# Designing a nanobody against a helical face of an L7Ae-family domain

R50 is a basic residue in a mostly acidic and greasy neighborhood. The acids D46 and E49 lie close by in sequence, and around them the helices offer oily side chains: I41, F42, V45, I72, L76 and F80. A binder here has to satisfy charge and grease at once.

The target is the ribosomal protein L7Ae/L30e/S12e/Gadd45 domain-containing protein from Neoheterodontei. The binder is a nanobody, numbered sequentially along its chain.

Target sequence: MTYTENQQHMEQANTKVTTIGKAVKMSLMQAMEQDRIISGIFRCVDILERDADSVMVCILPVGKGKDASLRIQHTLIEAFCRENDVRCLKVDCPTKISTIFTSAASKDQKDRAQSADFSCLLVMHARSPSNDDQFVSDYCENFMLGGIVPHGCVEIPI

Starting nanobody: EVQLVESGGGVVQPGGSLRLSCAASGSSIRILAGAWYRQAPGKQRELVALIVGETVADSADSVKGRFTISRVNAKDTVYLQMNSLRPEDTALYYCYMFLRVGDDLGDYWGQGTLVTVSS

Predicted complex (target, then binder):
């Protein structure tokens, strides 16, 4: 390979890595570091009902299992998001989310992150949204403005 | 403490109607969401209809145009009006509510009420 071909290959690789999945991962890590993550169905519903405008996006980690209780909870959360005009995005999978938070957390946060309920997450607005935050928001807005419910699950890169 | 009291199930002929009721007992209750689920023998529990706030948020395709979920805040009650009933609607129907009780949130299931549609 020539020098020019190596540069083009690296640029294409960077472009492929800059995807919705990577943007979600980076946004979650930044929100974790900034203490902007709310987890657990009851906490999420409380905020969605009382202070929806403070929520940047609701993240619903989807597993491969047939957990009926999780499906019921996700149906409810999706309805709350829809009724309150909150961005909502399904991602694979609870294990990847747990890994992201435990790897990014301080020691004290790791203990809470390991015991936290990651079945439903809210990412609260930052004072200065990052490029990753804006990318995620724009992605969700395309579906909300078009009236199309996202049919796919976003893959979070390892 | 908080209990859901279901009523209105029974046996009805095809084409008939039933109205299911689910009342939340207790003081300082506010309904955030109400739903009806059903489970036929050998099948998984499925959502029939969901109301969030004052808006019907979802319903199963198989019941659209036939079943209507509603609520009456003064009675802390959620209803399911079931019209044009079919044998396929035979199932155990469960009420589900997401409630604010005072400052606390909770979710609650009814015990289920049987609906049988047969000639």
């Amino acid at each position: 390979m020539t020098y020019t071909e190596n540069q083009q290959h690296m640029e294409q690789a960077n472009t492929k890595v800059t995807t919705i999945g990577k943007a979600v991962k980076m946004s979650l890590m930044q929100a974790m570091e900034q203490d902007r993550i709310i987890s657990g169905i009851f906490r999420c519903v409380d905020i969605l009902e009382r202070d929806a405008d403070s929520v940047m996006v609701c993240i619903l980690p989807v597993g491969k299992g047939k957990d009926a209780s999780l499906r019921i909870q996700h149906t409810l959360i999706e309805a709350f998001c829809r009724e309150n005009d909150v961005r909502c995005l399904k991602v694979d999978c609870p294990t990847k989310i747990s890994t992201i938070f435990t790897s990014a957390a301080s020691k004290d946060q790791k203990d809470r992150a390991q015991s936290a309920d990651f079945s439903c997450l809210l990412v609260m607005h930052a004072r200065s949204p990052s490029n990753d935050d804006q990318f995620v928001s724009d992605y969700c807005e395309n579906f909300m403005l078009g009236g199309i419910v996202p049919h796919g699950c976003v893959e979070i890169p390892i | 403490e908080v209990q859901l009291v279901e009523s209105g199930g029974g046996v009805v002929q095809p084409g008939g109607s039933l109205r299911l009721s689910c009342a939340a007992s207790g003081s300082s209750i506010r309904i955030l969401a109400g739903a009806w689920y059903r489970q036929a023998p050998g099948k998984q529990r499925e959502l029939v209809a969901l109301i969030v706030g004052e808006t019907v948020a979802d319903s199963a395709d198989s019941v659209k145009g036939r079943f209507t979920i509603s609520r009456v805040n003064a009675k802390d009650t959620v209803y399911l009006q079931m019209n044009s009933l079919r044998p396929e609607d035979t199932a155990l129907y469960y009420c589900y509510m997401f409630l604010r009780v005072g400052d606390d949130l909770g979710d609650y299931w009814g015990q289920g009420t049987l609906v049988t549609v047969s000639s």

In the starting model, the binder's R30 and R100 form salt bridges with the target's acids, while L32, F98 and L105 cover greasy residues. All structures and outcomes here are computed: a structure prediction model's interface score, not a laboratory assay, settles each one. The template is the best design so far, and each mutant is compared with it.

## A33L

What happens when A33, a small CDR1 residue, becomes the larger leucine?

Result: the mutant ranks lower, so the template stays as it is. A33 rests against the target's F80; L33 reaches both L76 and F80. Meanwhile L32 loses F80, T55 loses its hydrogen bond to E83, and R100 no longer lies against R50. The added bulk probably disturbs neighbors that were already well placed.

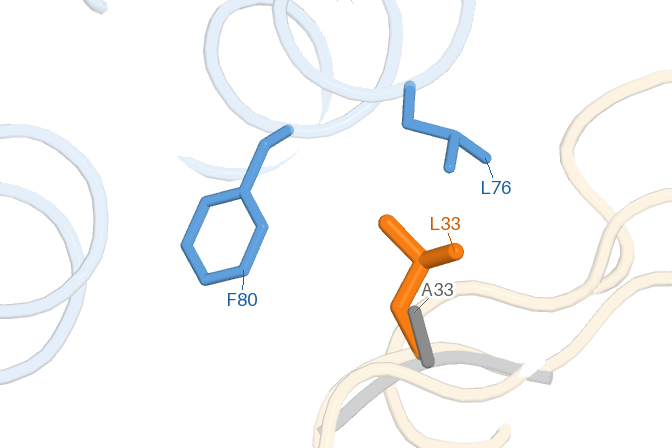
A33L in close-up, with the old side chain gray, the new one orange and target residues L76 and F80 blue. These views use one predicted model apiece and draw its polar contacts as dashes; the text counts only contacts that most of the models share.

## F98Y

Can F98, in CDR3, take on a hydroxyl group by becoming tyrosine?

Result: the predicted effect is negative, and F98 is kept. The phenylalanine covers the target's F42, V45 and L76; the tyrosine keeps F42 and L76 but loses V45. L105 also loses D46. A likely reason is that a polar hydroxyl suits this oily patch poorly.

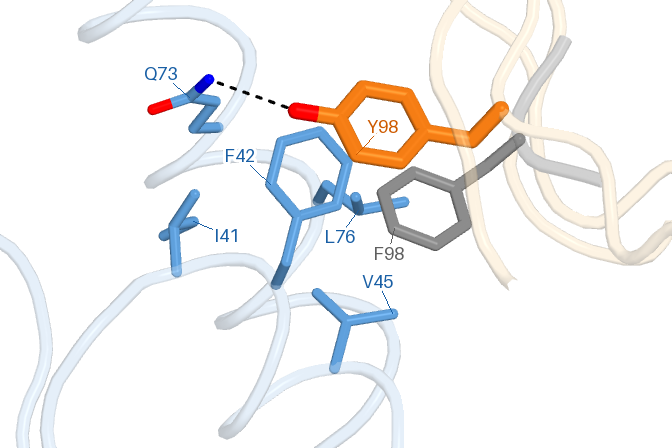
F98Y in close-up, with target residues I41, F42, V45, Q73 and L76.

## T55E

What if T55, in CDR2, swaps its small polar side chain for an acidic one?

Result: a predicted gain, and E55 joins the template. T55 has a hydrogen bond to the target's E83, whereas E55 makes no lasting contact of its own. The new contacts appear elsewhere: D103 forms a salt bridge with R50, D107 a hydrogen bond to Q73, and W109 another to S69. A33 loses F80 and R100 loses its packing on R50. Removing a partner from E83 may suit an acid, since like charges repel, but the contacts do not show how position 55 brings about the distant changes.

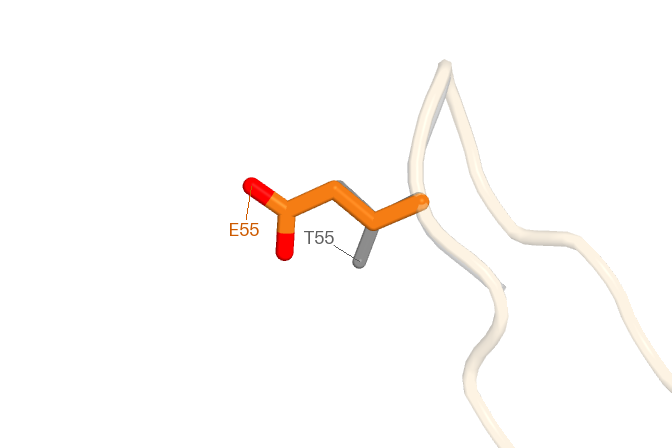
T55E in close-up, the old binder laid onto the new pose, with no target residue close enough to be drawn.

## D107V

Does D107, in CDR3, do better as a greasy valine?

Result: the modelled interaction gets weaker, and D107 remains. The aspartate's hydrogen bond to the target's Q73 gives way to valine packing against F42. Also gone are the D103 salt bridge with R50, the W109 hydrogen bond to S69 and L105's contact with V45, although A33 regains F80. Valine's side chain cannot hydrogen-bond, which plausibly makes it a poor partner for Q73.

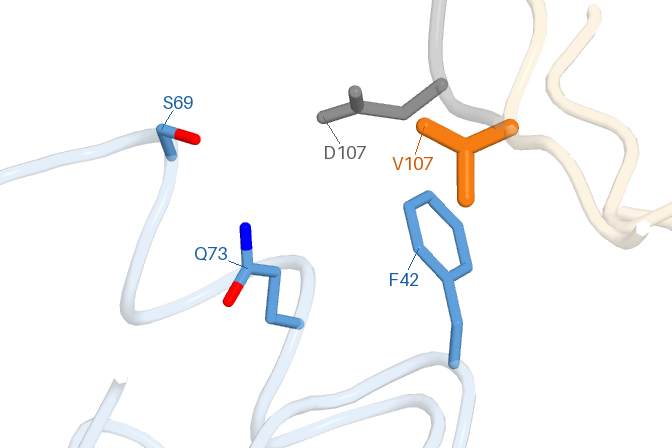
D107V in close-up, with target residues F42, S69 and Q73.

## Y96K

Could Y96, in CDR3, give up its aromatic ring for lysine's long charged chain?

Result: the mutation is predicted to be strongly deleterious, and Y96 stays. The tyrosine lies over the target's S69 and I72; the lysine settles on nothing. L47 picks up I72 and R100 picks up R50, but F98 loses I41, and the hydrogen bonds from D107 to Q73 and W109 to S69 disappear. A charged amine is likely a poor substitute for a ring beside greasy I72.

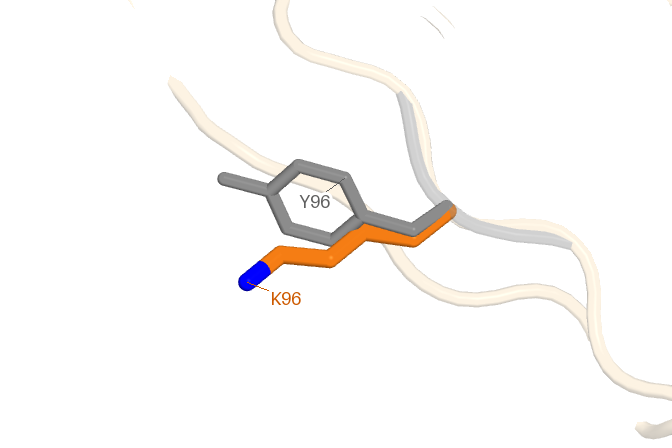
Y96K in close-up, the old binder laid onto the new pose, with no target residue close enough to be drawn.

## A35V

Is there room for A35, in CDR1, to grow into valine?

Result: the mutant ranks lower, and the alanine is retained. A35 only grazes the target's I72, and V35 loses even that. A33 gains F80 and D58 gains T75, but Y96 lets go of I72, and the hydrogen bonds to Q73 and S69 are lost. The extra bulk may push neighboring residues out of place.

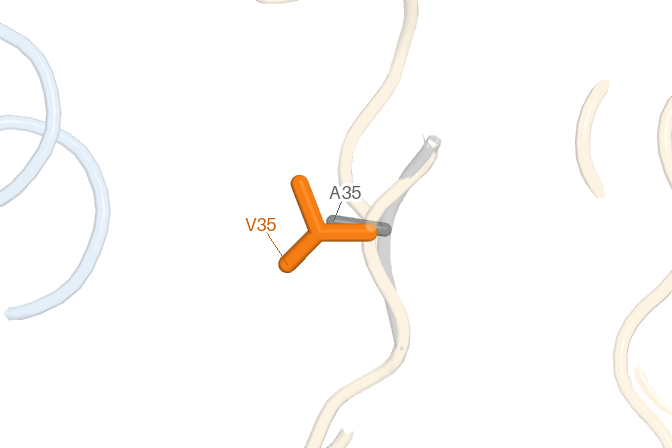
A35V in close-up, the old binder laid onto the new pose, with no target residue close enough to be drawn.

## L32I

L32, in CDR1, becomes isoleucine: same size, same greasiness, different branching. Does shape alone matter?

Result: a large predicted loss, so L32 is kept. Leucine covers the target's L76 and F80, while isoleucine keeps F80 but trades L76 for E49. L50 also loses T75, D103 its salt bridge with R50, and W109 its hydrogen bond to S69. With size and polarity unchanged, the different branching is the likeliest cause.

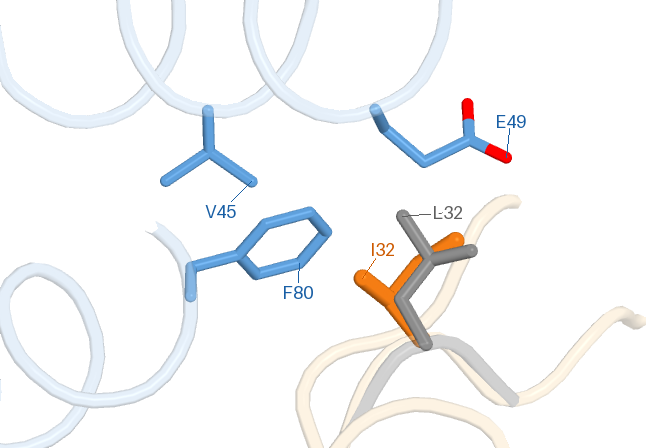
L32I in close-up, the old binder laid onto the new pose, with target residues V45, E49 and F80.

## V52W

How much side chain fits at V52, in CDR2? Here it becomes tryptophan.

Result: the mutant ranks far lower, and V52 survives. The valine nestles against the target's L76 and A79. With tryptophan the model cannot settle on a dependable placement, so no new contacts can be read. The large ring system is probably too bulky for this spot.

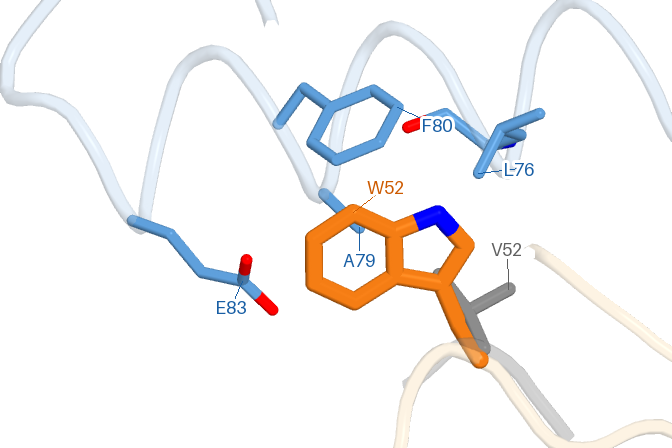
V52W in close-up, the variant laid onto the earlier design's pose, with target residues L76, A79, F80 and E83.

## V52I

And if V52 grows by just one carbon, to isoleucine?

Result: the predicted effect is positive, and I52 enters the template alongside E55. The longer side chain keeps the target's L76 and A79 and adds T75, with no other contact changes listed. A little more greasy surface appears to fit where tryptophan did not.

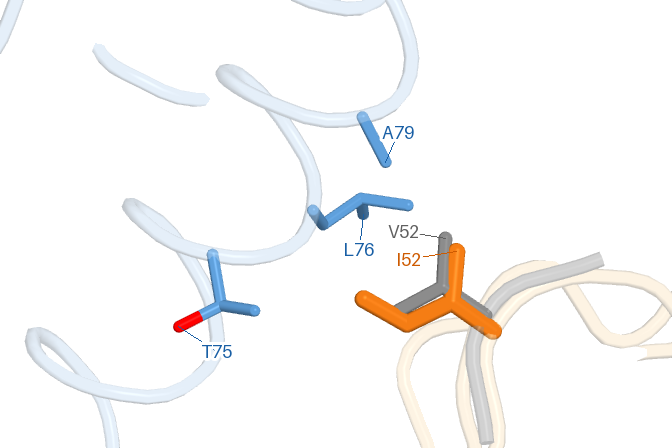
V52I in close-up, with target residues T75, L76 and A79.

## R100E

What does reversing the charge of R100, in CDR3, do?

Result: the modelled interaction gets much weaker, and R100 is kept. The arginine bridges the target's D46 and E49, despite having the like-charged R50 nearby. The glutamate holds no stable contact, and the whole pose shifts: L32 loses L76 and F80, and Y37 loses A68. An acid facing two acids should be repelled, and nearness to R50 evidently does not make up for it.

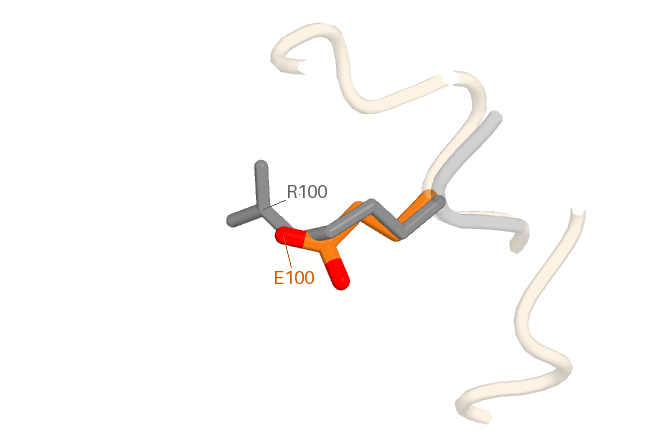
R100E in close-up, the old binder laid onto the new pose, with no target residue close enough to be drawn.

## F98L

Can F98 keep its greasiness but lose its ring, as leucine?

Result: the mutation is predicted to be highly deleterious, and the template is unchanged. In this template F98 touches the target's I41, F42, V45, Q73 and L76; L98 keeps only F42 and V45. L32 swaps L76 for E49, and Y37 loses both its packing on A68 and its hydrogen bond to that residue's backbone. The smaller side chain probably covers too little of the patch.

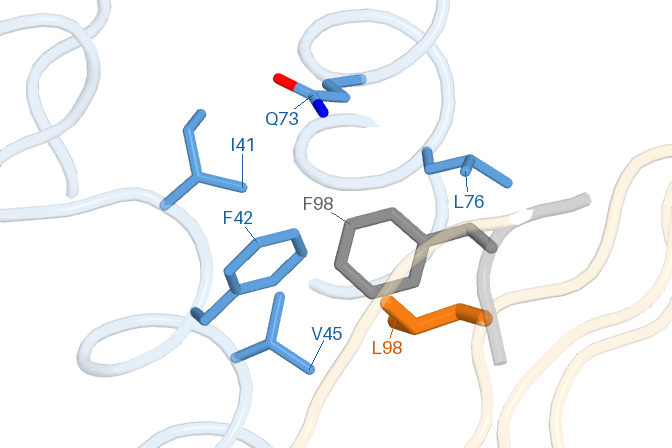
F98L in close-up, with target residues I41, F42, V45, Q73 and L76.

## A57M

Would A57, in CDR2, benefit from methionine's long, flexible chain?

Result: the change is predicted to be neutral, and A57 is retained. Both residues make only glancing contact with the target's T75. I52 loses A79 and D58 loses its salt bridge with R71, yet the ranking hardly moves, which the contacts leave unexplained.

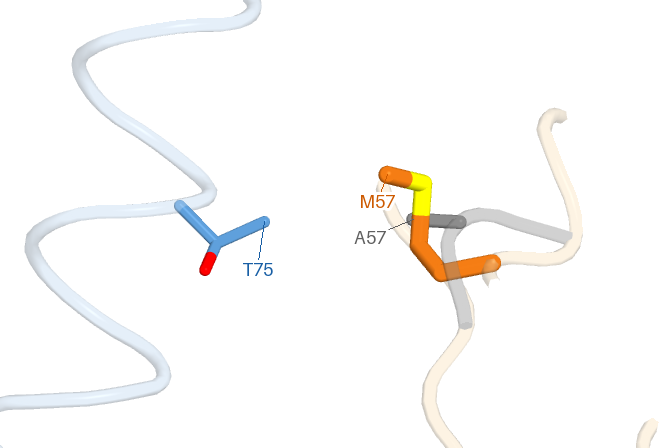
A57M in close-up, with target residue T75.

## F98Y on the current template

Does tyrosine at position 98 fare differently now that E55 and I52 are in place?

Result: the mutant ranks far lower, and F98 stays. The phenylalanine's five target neighbors are I41, F42, V45, Q73 and L76, but the tyrosine version has no pose the model trusts. As before, a hydroxyl in greasy surroundings is a plausible culprit.

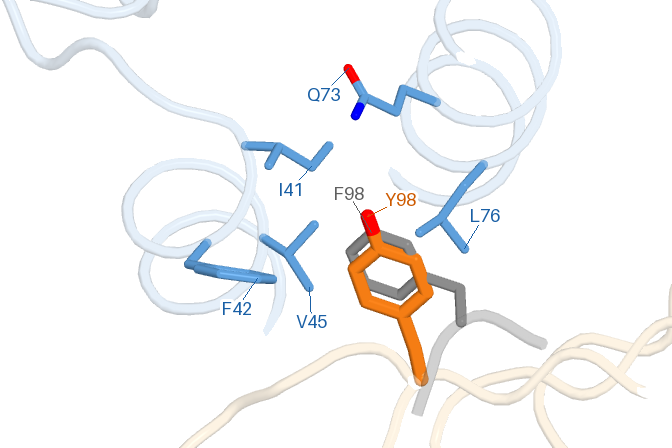
F98Y in close-up on the current template, with target residues I41, F42, V45, Q73 and L76.

## F98I

What about isoleucine, another ringless greasy residue, in place of F98?

Result: no real change is predicted, and the template keeps F98. I98 holds on to the target's Q73 and L76, gains I72, and gives up I41, F42 and V45. L47 also gains I72, while L32 loses F80 and I52 loses A79. Keeping a greasy contact with L76, which L98 lost, may help explain why isoleucine is tolerated.

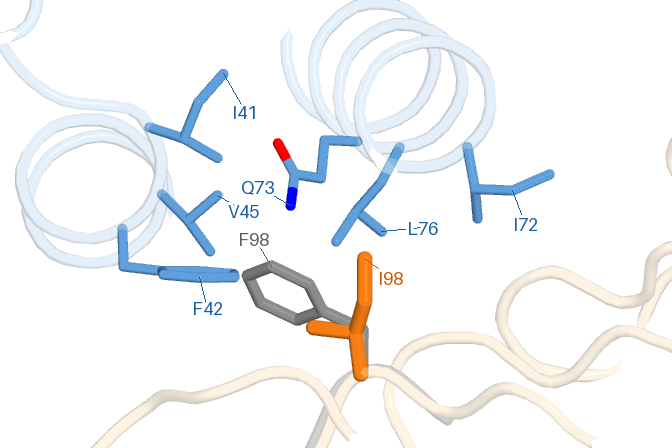
F98I in close-up, with target residues I41, F42, V45, I72, Q73 and L76.

## G106I

Can G106, in CDR3, gain a useful greasy side chain as isoleucine?

Result: the mutant ranks level with the template, which stands. Glycine and isoleucine alike just brush the target's F42. Y96 gains a hydrogen bond to Q73, with no visible benefit to the ranking. The new side chain probably points its bulk away from useful contact.

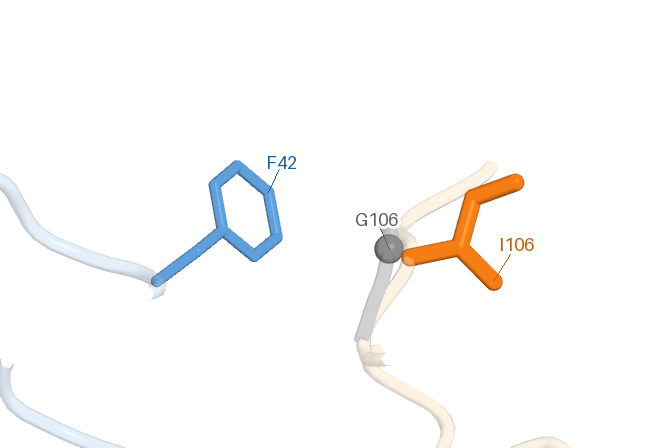
G106I in close-up, with target residue F42.

## G106F

Does an aromatic ring at G106 engage F42 any better?

Result: the predicted effect is again neutral, and glycine remains. F106 touches F42 as lightly as glycine does, and Y96 gains the same hydrogen bond to Q73. Extra greasy surface seems to count for little when it stays largely out of contact.

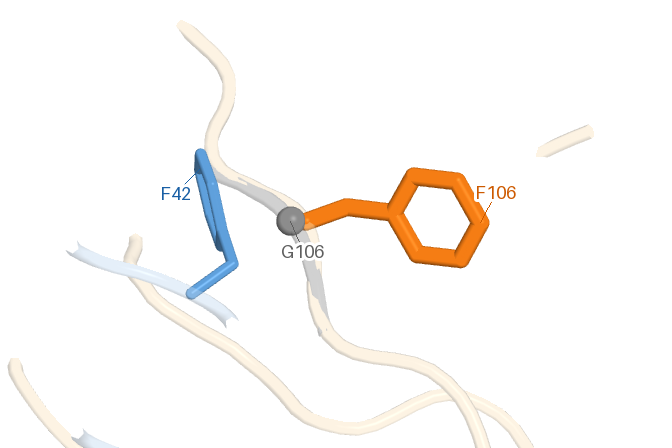
G106F in close-up, with target residue F42.

## D107K

What if D107 carries a positive charge instead of a negative one, as lysine?

Result: a large predicted loss, and D107 holds its place. The aspartate hydrogen-bonds to the target's Q73; the lysine mutant yields no reliable pose, so its contacts cannot be judged. Reversing the charge is the obvious suspect.

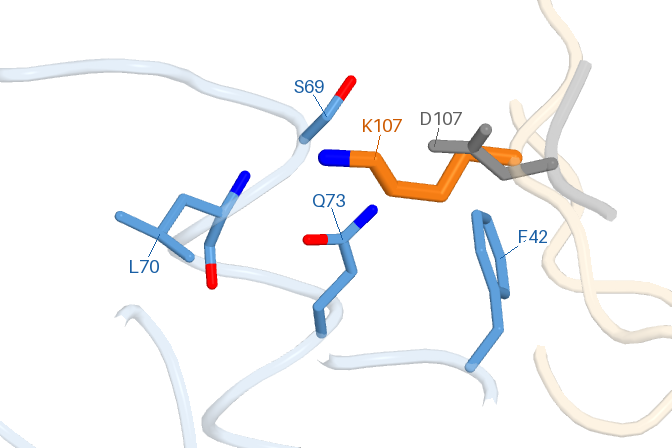
D107K in close-up, the variant laid onto the earlier design's pose, with target residues F42, S69, L70 and Q73.

## The best design

The best design is the starting nanobody with T55E/V52I. It ranks far higher than the start, and its interface is predicted with confidence.

Final sequence: EVQLVESGGGVVQPGGSLRLSCAASGSSIRILAGAWYRQAPGKQRELVALIIGEEVADSADSVKGRFTISRVNAKDTVYLQMNSLRPEDTALYYCYMFLRVGDDLGDYWGQGTLVTVSS

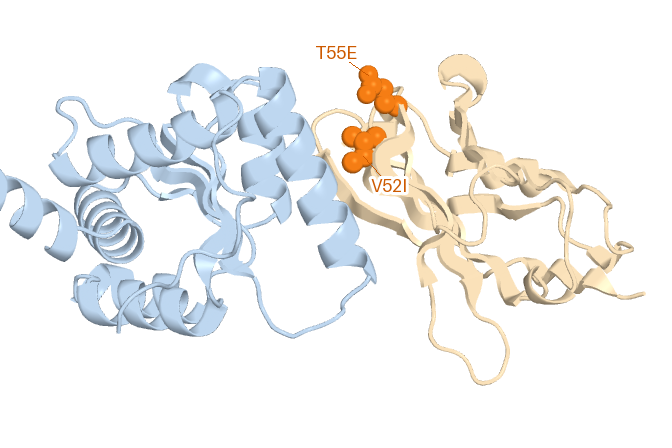
The whole final complex, target pale blue and binder pale orange, with the side chains that differ from the start as orange spheres.

## What this target wants from a binder

The predictions favor a positive charge at position 100, facing D46 and E49; an acid there fares badly. R30, also bridged to E49, and D103, bridged to R50, fit the same logic of opposite charges, though neither was mutated.

Over the greasy helices, they favor leucine at 32 and a greasy side chain at 98. Phenylalanine is a sound choice there, isoleucine ranks about equal, and leucine and tyrosine do worse, so a ring is not strictly required. Position 52 prefers modest greasy bulk: isoleucine over valine, and not tryptophan. Position 96 favors tyrosine over lysine, beside S69 and I72.

Aspartate is preferred at 107, near Q73, over either valine or lysine. Glutamate at 55 helps, for reasons the contacts leave open. Small residues are favored at 33 and 35, where added bulk costs rank, while 57 and 106 tolerate larger side chains without gaining from them.

The things to avoid, then, are acids facing D46 and E49, a hydroxyl at 98, and extra bulk where the fit is already close.